Q: The target is the stress-induced protein SAM22-like from Senna tora: MSLNVITVEKEYTLAVPRAKLFKFLTNDLHQPPTPSSNAIHSVQHFGDHKKININVSGGETHSVLGKLEEIDEANFGYKYSVVEAKDFPDKVEKTTHNVKLLEGPNGGTIAKDTVSYFYKGDVPPTDFKAAQDKVHGILKHLDAHLMAN

The starting design is a 74-residue minibinder: MEDQIRLKWKAVKIEKLGNGKTRYTFEITIDINGKEFIIIADEDVPDDENPDSYAYSLAARYVYEILPKVKANQ

Predicted structure:
Amino acid sequence: MSLNVITVEKEYTLAVPRAKLFKFLTNDLHQPPTPSSNAIHSVQHFGDHKKININVSGGETHSVLGKLEEIDEANFGYKYSVVEAKDFPDKVEKTTHNVKLLEGPNGGTIAKDTVSYFYKGDVPPTDFKAAQDKVHGILKHLDAHLMAN
Amino acid sequence: MEDQIRLKWKAVKIEKLGNGKTRYTFEITIDINGKEFIIIADEDVPDDENPDSYAYSLAARYVYEILPKVKANQ
Repeated sequence: MSLNVITVEKEYTLAVPRAKLFKFLTNDLHQPPTPSSNAIHSVQHFGDHKKININVSGGETHSVLGKLEEIDEANFGYKYSVVEAKDFPDKVEKTTHNVKLLEGPNGGTIAKDTVSYFYKGDVPPTDFKAAQDKVHGILKHLDAHLMAN
Repeated sequence: MEDQIRLKWKAVKIEKLGNGKTRYTFEITIDINGKEFIIIADEDVPDDENPDSYAYSLAARYVYEILPKVKANQ
């Protein structure tokens, strides 16, 4: 049975160079944290899925349960899915992400994230602000971290 | 039949209001099952908040209003 889907094209401008960000997203994110890369609290493996616990301001963590679906190194492409996250919009059962990294201004990155929200029922979800604010905050924290390390 | 909805937006006008908020005029493109709608709408966003979060929520509310009408005419 197919779910209804809303697909949103998002774009983020980051200071970190794209090669560094790409290595982090495809490799370092999946490893235990190090002193120079402590944006990630911990990673737990559940079969082909991973629960990634992300450090946020105030000493809290946010958990994302997902799966890396595809890496396209030649085009700085990265696809993943999420089946559980703290601030999933109501009625959303999973999301998929198709991320492409482009060279940004001043040596940084333009990250294009095409997000598909899969939801149950005939009424689409409408309250995304809390989830989007959390993602934005995590990205700002990660950008600053990678620029300093 | 599953619904396939695509959303995107851009700010076409940005106006500081001087009261701690900025007025964004968004051009919102909504594609529902291949049928495209373009909507121009304003949102007053606090200066310290992300306008994209507001644009996304605004677009989703328009989808909520448009989707039943599209399906009723199919």

How does it sit on the target?

A: The complexes are computed models, so every structure and binding outcome here is a prediction, not a measurement. The binder's first strand pairs with a target strand, with Asp3, Ile5 and Leu7 making backbone hydrogen bonds to target Val5 and Thr7. The binder's helix lies alongside, placing Tyr56 against target Val8, Phe128 and Gln132, and Ala60 against target Thr126 and Phe128. Binder Glu49, Asn50 and Ser53 meet a polar patch formed by target Lys129, Asp133 and His136.

Q: With that as the baseline, what do Q4H and R61Q do?

A: Predicted binding is essentially unchanged, so the baseline stays. Binder His4 rests more fully on target Val5 than glutamine does, while position 61 gives up a marginal contact with target Thr126.

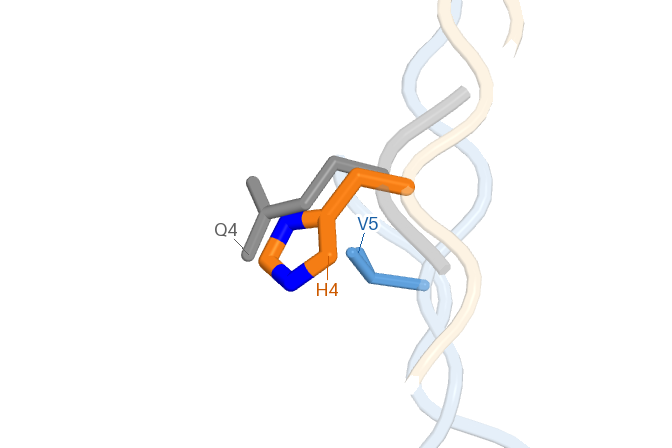
Q4H beside target Val5, with the old side chain gray, the new one orange and target residues blue. Here and below, any dashes link polar atoms that lie close in one sampled model; some don't hold up in repeat predictions, and the text doesn't count them.

Q: What about Q4V with R6D?

A: Predicted binding is sharply reduced, and the binder has no reliable placement. In the baseline, its Arg6 lies against target Thr7 and forms a salt bridge with target Glu9. Aspartate might repel that glutamate, though Q4V could also contribute.

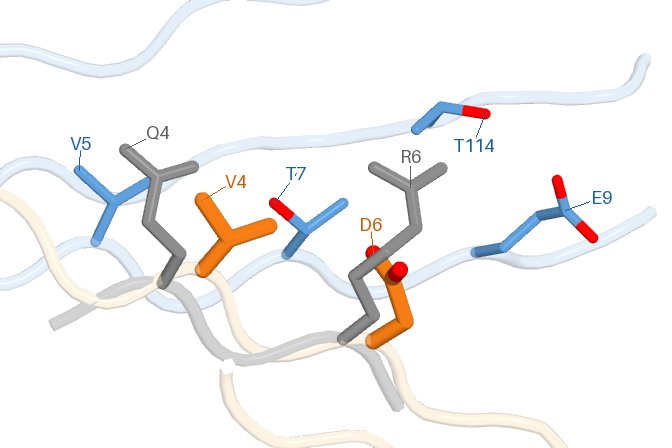
R6D and Q4V with target Val5, Thr7, Glu9 and Thr114.

Q: And D52N with R61M?

A: This step leaves predicted binding about the same. Binder residue 52 goes from grazing target Lys10 and Glu11 to hydrogen bonding with the latter's backbone. Binder Met61 finds no lasting partner, and Ala60 loses target Phe128. Neither substitution is kept.

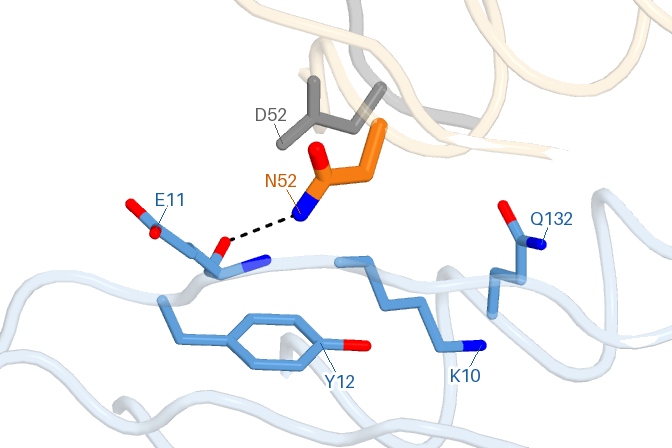
D52N with target Lys10, Glu11, Tyr12 and Gln132.

Q: How do I5Q and S53M fare?

A: They reduce predicted binding, and the binder sits differently. Its position 5 loses both the strand pairing and the packing against target Ile6, while position 53 loses target Lys129 and a hydrogen bond to Asp133. A polar group at a hydrophobic contact, or the reverse, could be responsible.

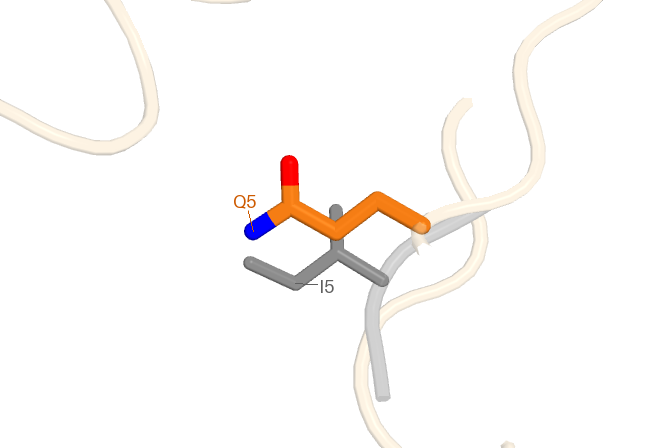
I5Q, with the old binder laid onto the new pose.

Q: What happens with D3T and A60K?

A: Predicted binding is roughly unchanged, although the pose differs. Binder Thr3 only brushes target Ser2 and Asn4, without the earlier backbone bonds, and Lys60 skims target Pro124 instead of resting on Thr126 and Phe128. The contacts do not explain why this costs so little. The start remains the baseline.

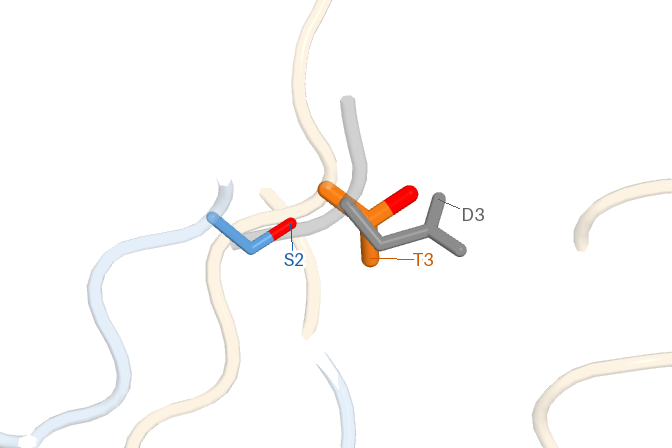
D3T near target Ser2, with the old binder laid onto the new pose.

Q: Suppose D3T comes with Y56L instead?

A: Predicted binding is greatly improved, and this becomes the baseline. Binder Thr3 pairs with the backbone of target Leu3 as well as Val5. Binder Leu56 keeps tyrosine's contacts with target Val8 and Phe128 but drops Gln132. A compact, nonpolar side chain may suit that hydrophobic patch better, though neither substitution is tested alone.

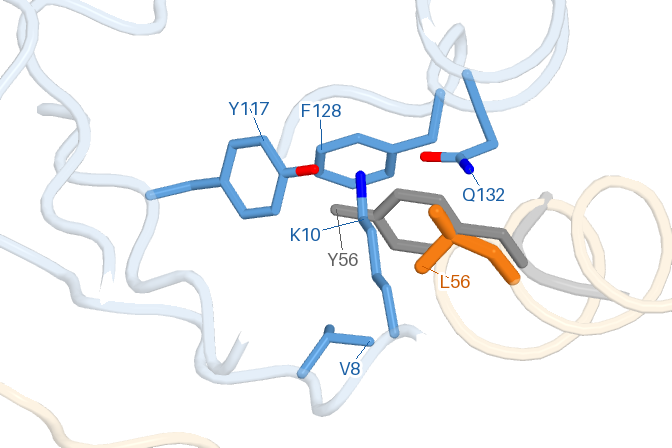
Y56L among target Val8, Lys10, Tyr117, Phe128 and Gln132.

Q: What do Q4M and S57I do from there?

A: They greatly reduce predicted binding, leaving no dependable pose. In the baseline, binder Gln4 lightly touches target Val5, and Ser57 sits just within reach of target Thr126 and Lys129. A branched isoleucine may crowd that spot, but there are no new contacts to check this against.

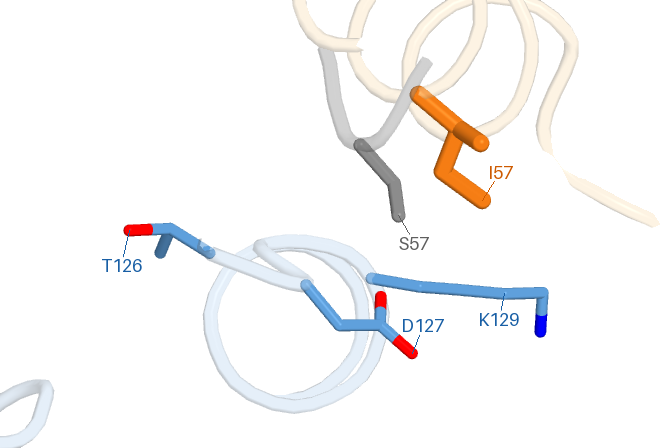
S57I with target Thr126, Asp127 and Lys129.

Q: How about T3L with L56E?

A: Predicted binding is strongly reduced. Binder residue 3 loses its pairing with target Leu3. Binder Glu56 still lies against target Val8 and Phe128, and even adds a salt bridge to target Lys10 and a hydrogen bond to Tyr117. Those bonds may not repay the cost of stripping water from a charge at a hydrophobic patch.

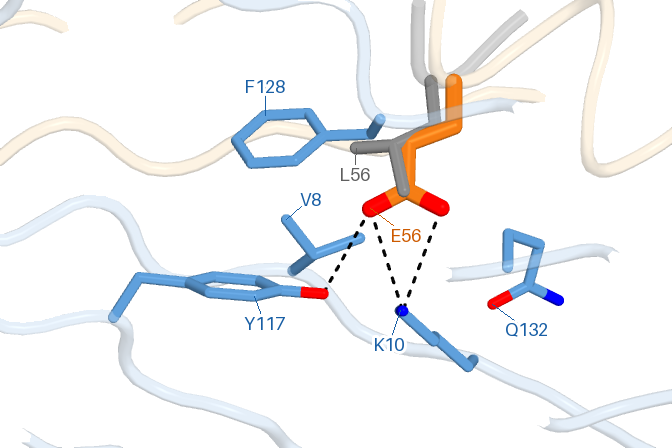
L56E among target Val8, Lys10, Tyr117, Phe128 and Gln132.

Q: And W9I with A11P?

A: This step improves predicted binding, and both substitutions join the baseline. Binder Ile9 gives up tryptophan's contact with target Val8, position 11 has no stable contact before or after, and Ala60 regains target Thr126. The contacts explain little, so the benefit may come through the binder's own shape.

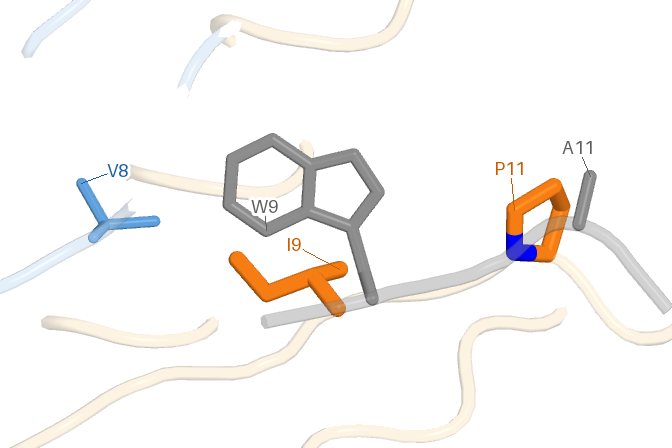
W9I and A11P with target Val8.

Q: What follows from Q4E, L7I and N50D?

A: Predicted binding is reduced by a wide margin. Binder Ile7 still packs against target Ile6 and Val8 and adds a backbone bond to Glu9, while binder Glu4 stays peripheral. Binder residue 50 moves its hydrogen bond from target His136 to Gln132 and now carries a negative charge near target Asp133. That repulsion is one plausible cause.

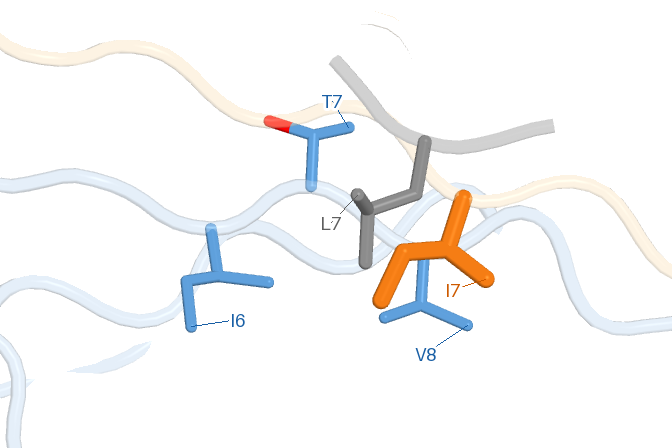
L7I with target Ile6, Thr7 and Val8.

Q: What about E2W and V63F?

A: Predicted binding is much reduced, and the binder's placement becomes uncertain. In the baseline, its Glu2 lies on target Leu3 and Val5, and its Val63 on target Val123. An aromatic ring may be too bulky at either site.

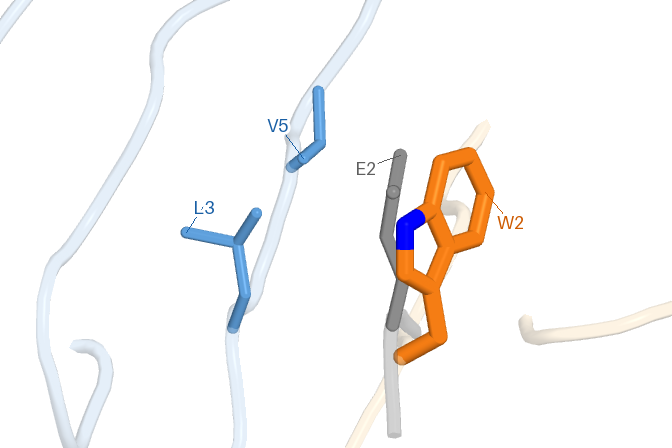
E2W near target Leu3 and Val5, with the variant laid onto the earlier pose.

Q: And if L7I and N50D come with S53D?

A: They reduce predicted binding. Binder Ile7 keeps leucine's contacts, and Asp50 keeps the hydrogen bond to target His136. Binder residue 53 also bonds to that histidine, but leaves target Lys129 and brings a negative charge close to Asp133. Here too, like charges may be the trouble, although both steps also share L7I.

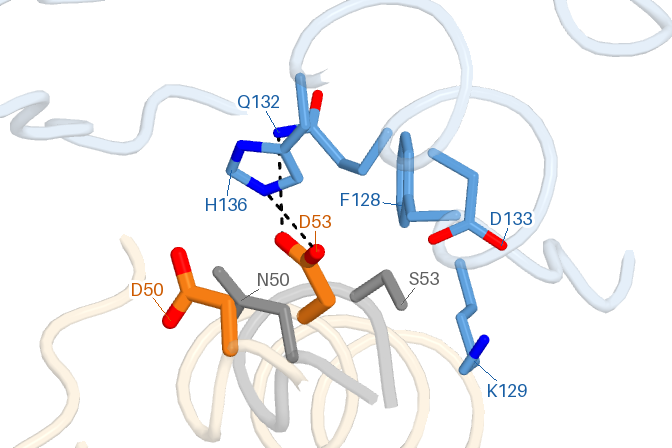
S53D and N50D with target Phe128, Lys129, Gln132, Asp133 and His136.

Q: How does Q4E with A60K compare with the baseline?

A: Predicted binding is sharply reduced. Binder Glu4 hardly reaches target Val5, and Lys60 keeps target Thr126 but loses Phe128. The pose shifts, breaking the backbone bonds to target Leu3 and the salt bridge from binder Glu49 to target Lys129. New salt bridges to target Lys10 and Asp122 apparently do not compensate.

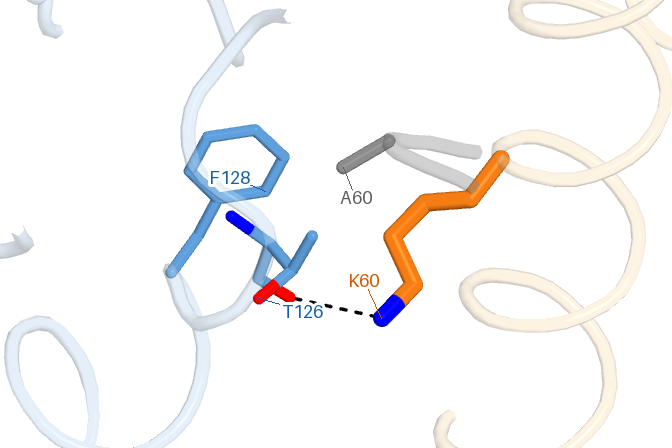
A60K with target Thr126 and Phe128.

Q: What about A60R with R61I?

A: Again predicted binding is greatly reduced. In a different pose, binder Arg60 leaves target Thr126 and Phe128 for Pro124, Pro125 and the backbone of Val123. Binder residue 61 still has no regular partner. Every variant with a long, positive residue at position 60 moves the binder, suggesting little room there, even though the earlier D3T and A60K pair shows no predicted penalty.

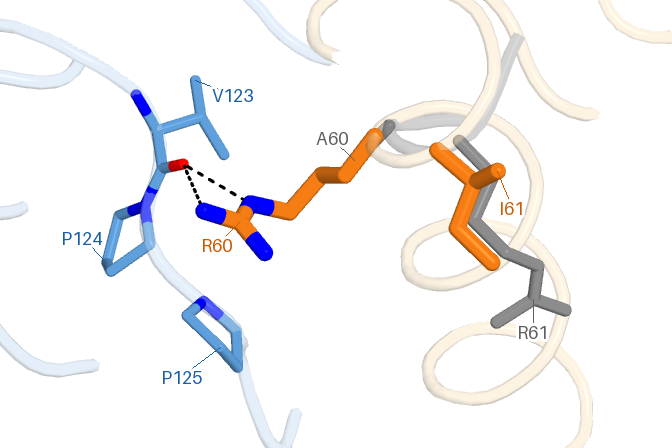
A60R and R61I with target Val123, Pro124 and Pro125, the old binder laid onto the new pose.

Q: What do S57V and V63M do?

A: They reduce predicted binding. Binder residue 57 trades a hydrogen bond to the backbone of target Phe128 for packing against Pro125 and Lys129, and binder residue 63 moves from target Val123 to Ile6. Neighboring helix contacts rearrange too. Together with S57I, this hints that a small, polar serine fits better than a branched hydrophobic residue.

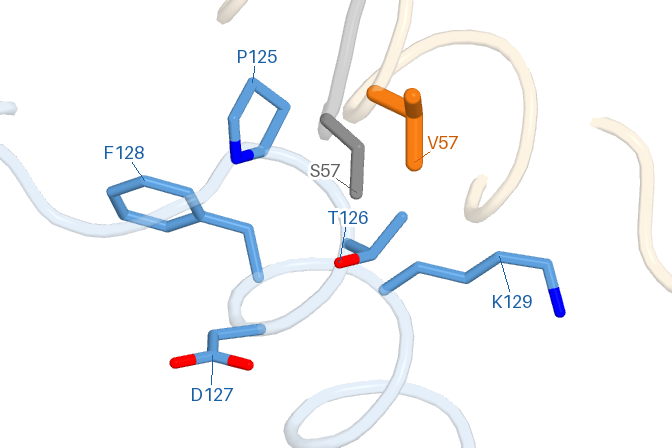
S57V with target Pro125, Thr126, Asp127, Phe128 and Lys129.

Q: And E2S with I5V?

A: Predicted binding is strongly reduced. Binder Val5 preserves isoleucine's strand pairing and contact with target Ile6. Binder Ser2, however, lacks glutamate's packing against target Leu3 and Val5, and binder Met1 and Thr3 lose their backbone bonds to that leucine. Shortening both side chains may leave too little packing along the strand.

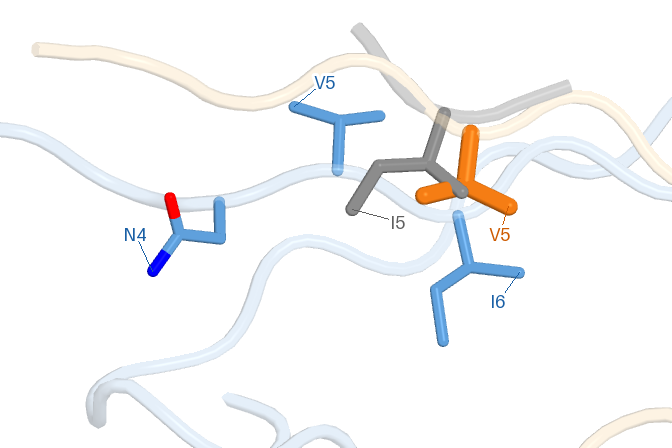
I5V with target Asn4, Val5 and Ile6.

Q: How do R6Q, V63A and Y64D fare?

A: Predicted binding is improved, and all three enter the baseline. Binder Gln6 eases off target Thr7, Ala63 lets go of target Val123, and Asp64 meets target Pro124 and Thr126 where tyrosine meets Pro124 and Pro125. Less bulk may help the helix settle against this loop, but no substitution can be credited alone. The backbone bonds to target Leu3 disappear here too, so they seem dispensable.

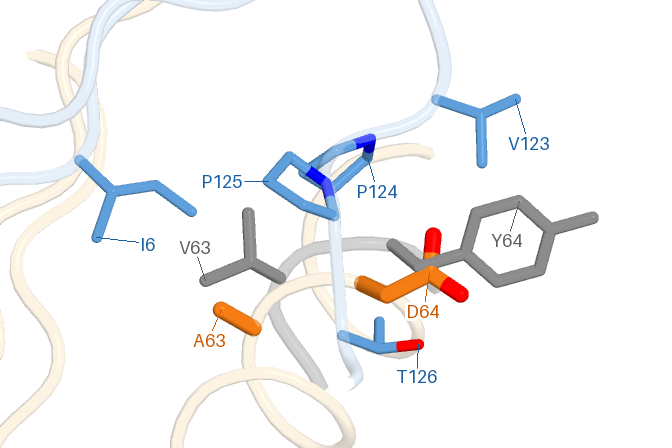
Y64D and V63A with target Ile6, Val123, Pro124, Pro125 and Thr126.

Q: Which design is best overall?

A: The one carrying D3T, R6Q, W9I, A11P, Y56L, V63A and Y64D: METQIQLKIKPVKIEKLGNGKTRYTFEITIDINGKEFIIIADEDVPDDENPDSYALSLAARYADEILPKVKANQ

Its predicted binding is greatly improved over the start, and its interface is modelled with confidence.

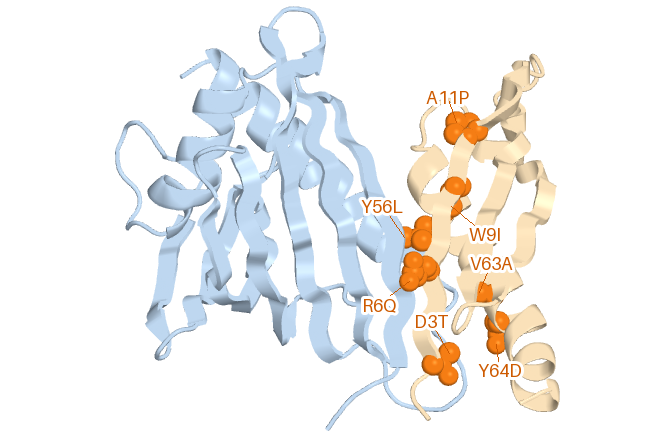
The final complex, with the target pale blue, the binder pale orange and side chains that differ from the start as orange spheres.

Q: So what does this target want from a binder?

A: The predictions favor a strand that pairs with target Val5 and Thr7 through binder Thr3, Ile5 and Leu7, with the two hydrophobic side chains covering target Ile6 and Val8. On the binder's helix, they favor nonpolar Leu56 against target Val8 and Phe128, a small Ser57 that bonds to the target's backbone, and a small Ala60 against target Thr126 and Phe128. At the polar patch, binder Glu49 pairs with target Lys129, while neutral binder Asn50 and Ser53 hydrogen bond to target His136 and Asp133.

They disfavor variants with acids at binder positions 50, 53 or 56, larger side chains at 57, 60 or 63, or replacements for Glu2 and Ile5. Because the substitutions come in groups, each of these preferences is an inference.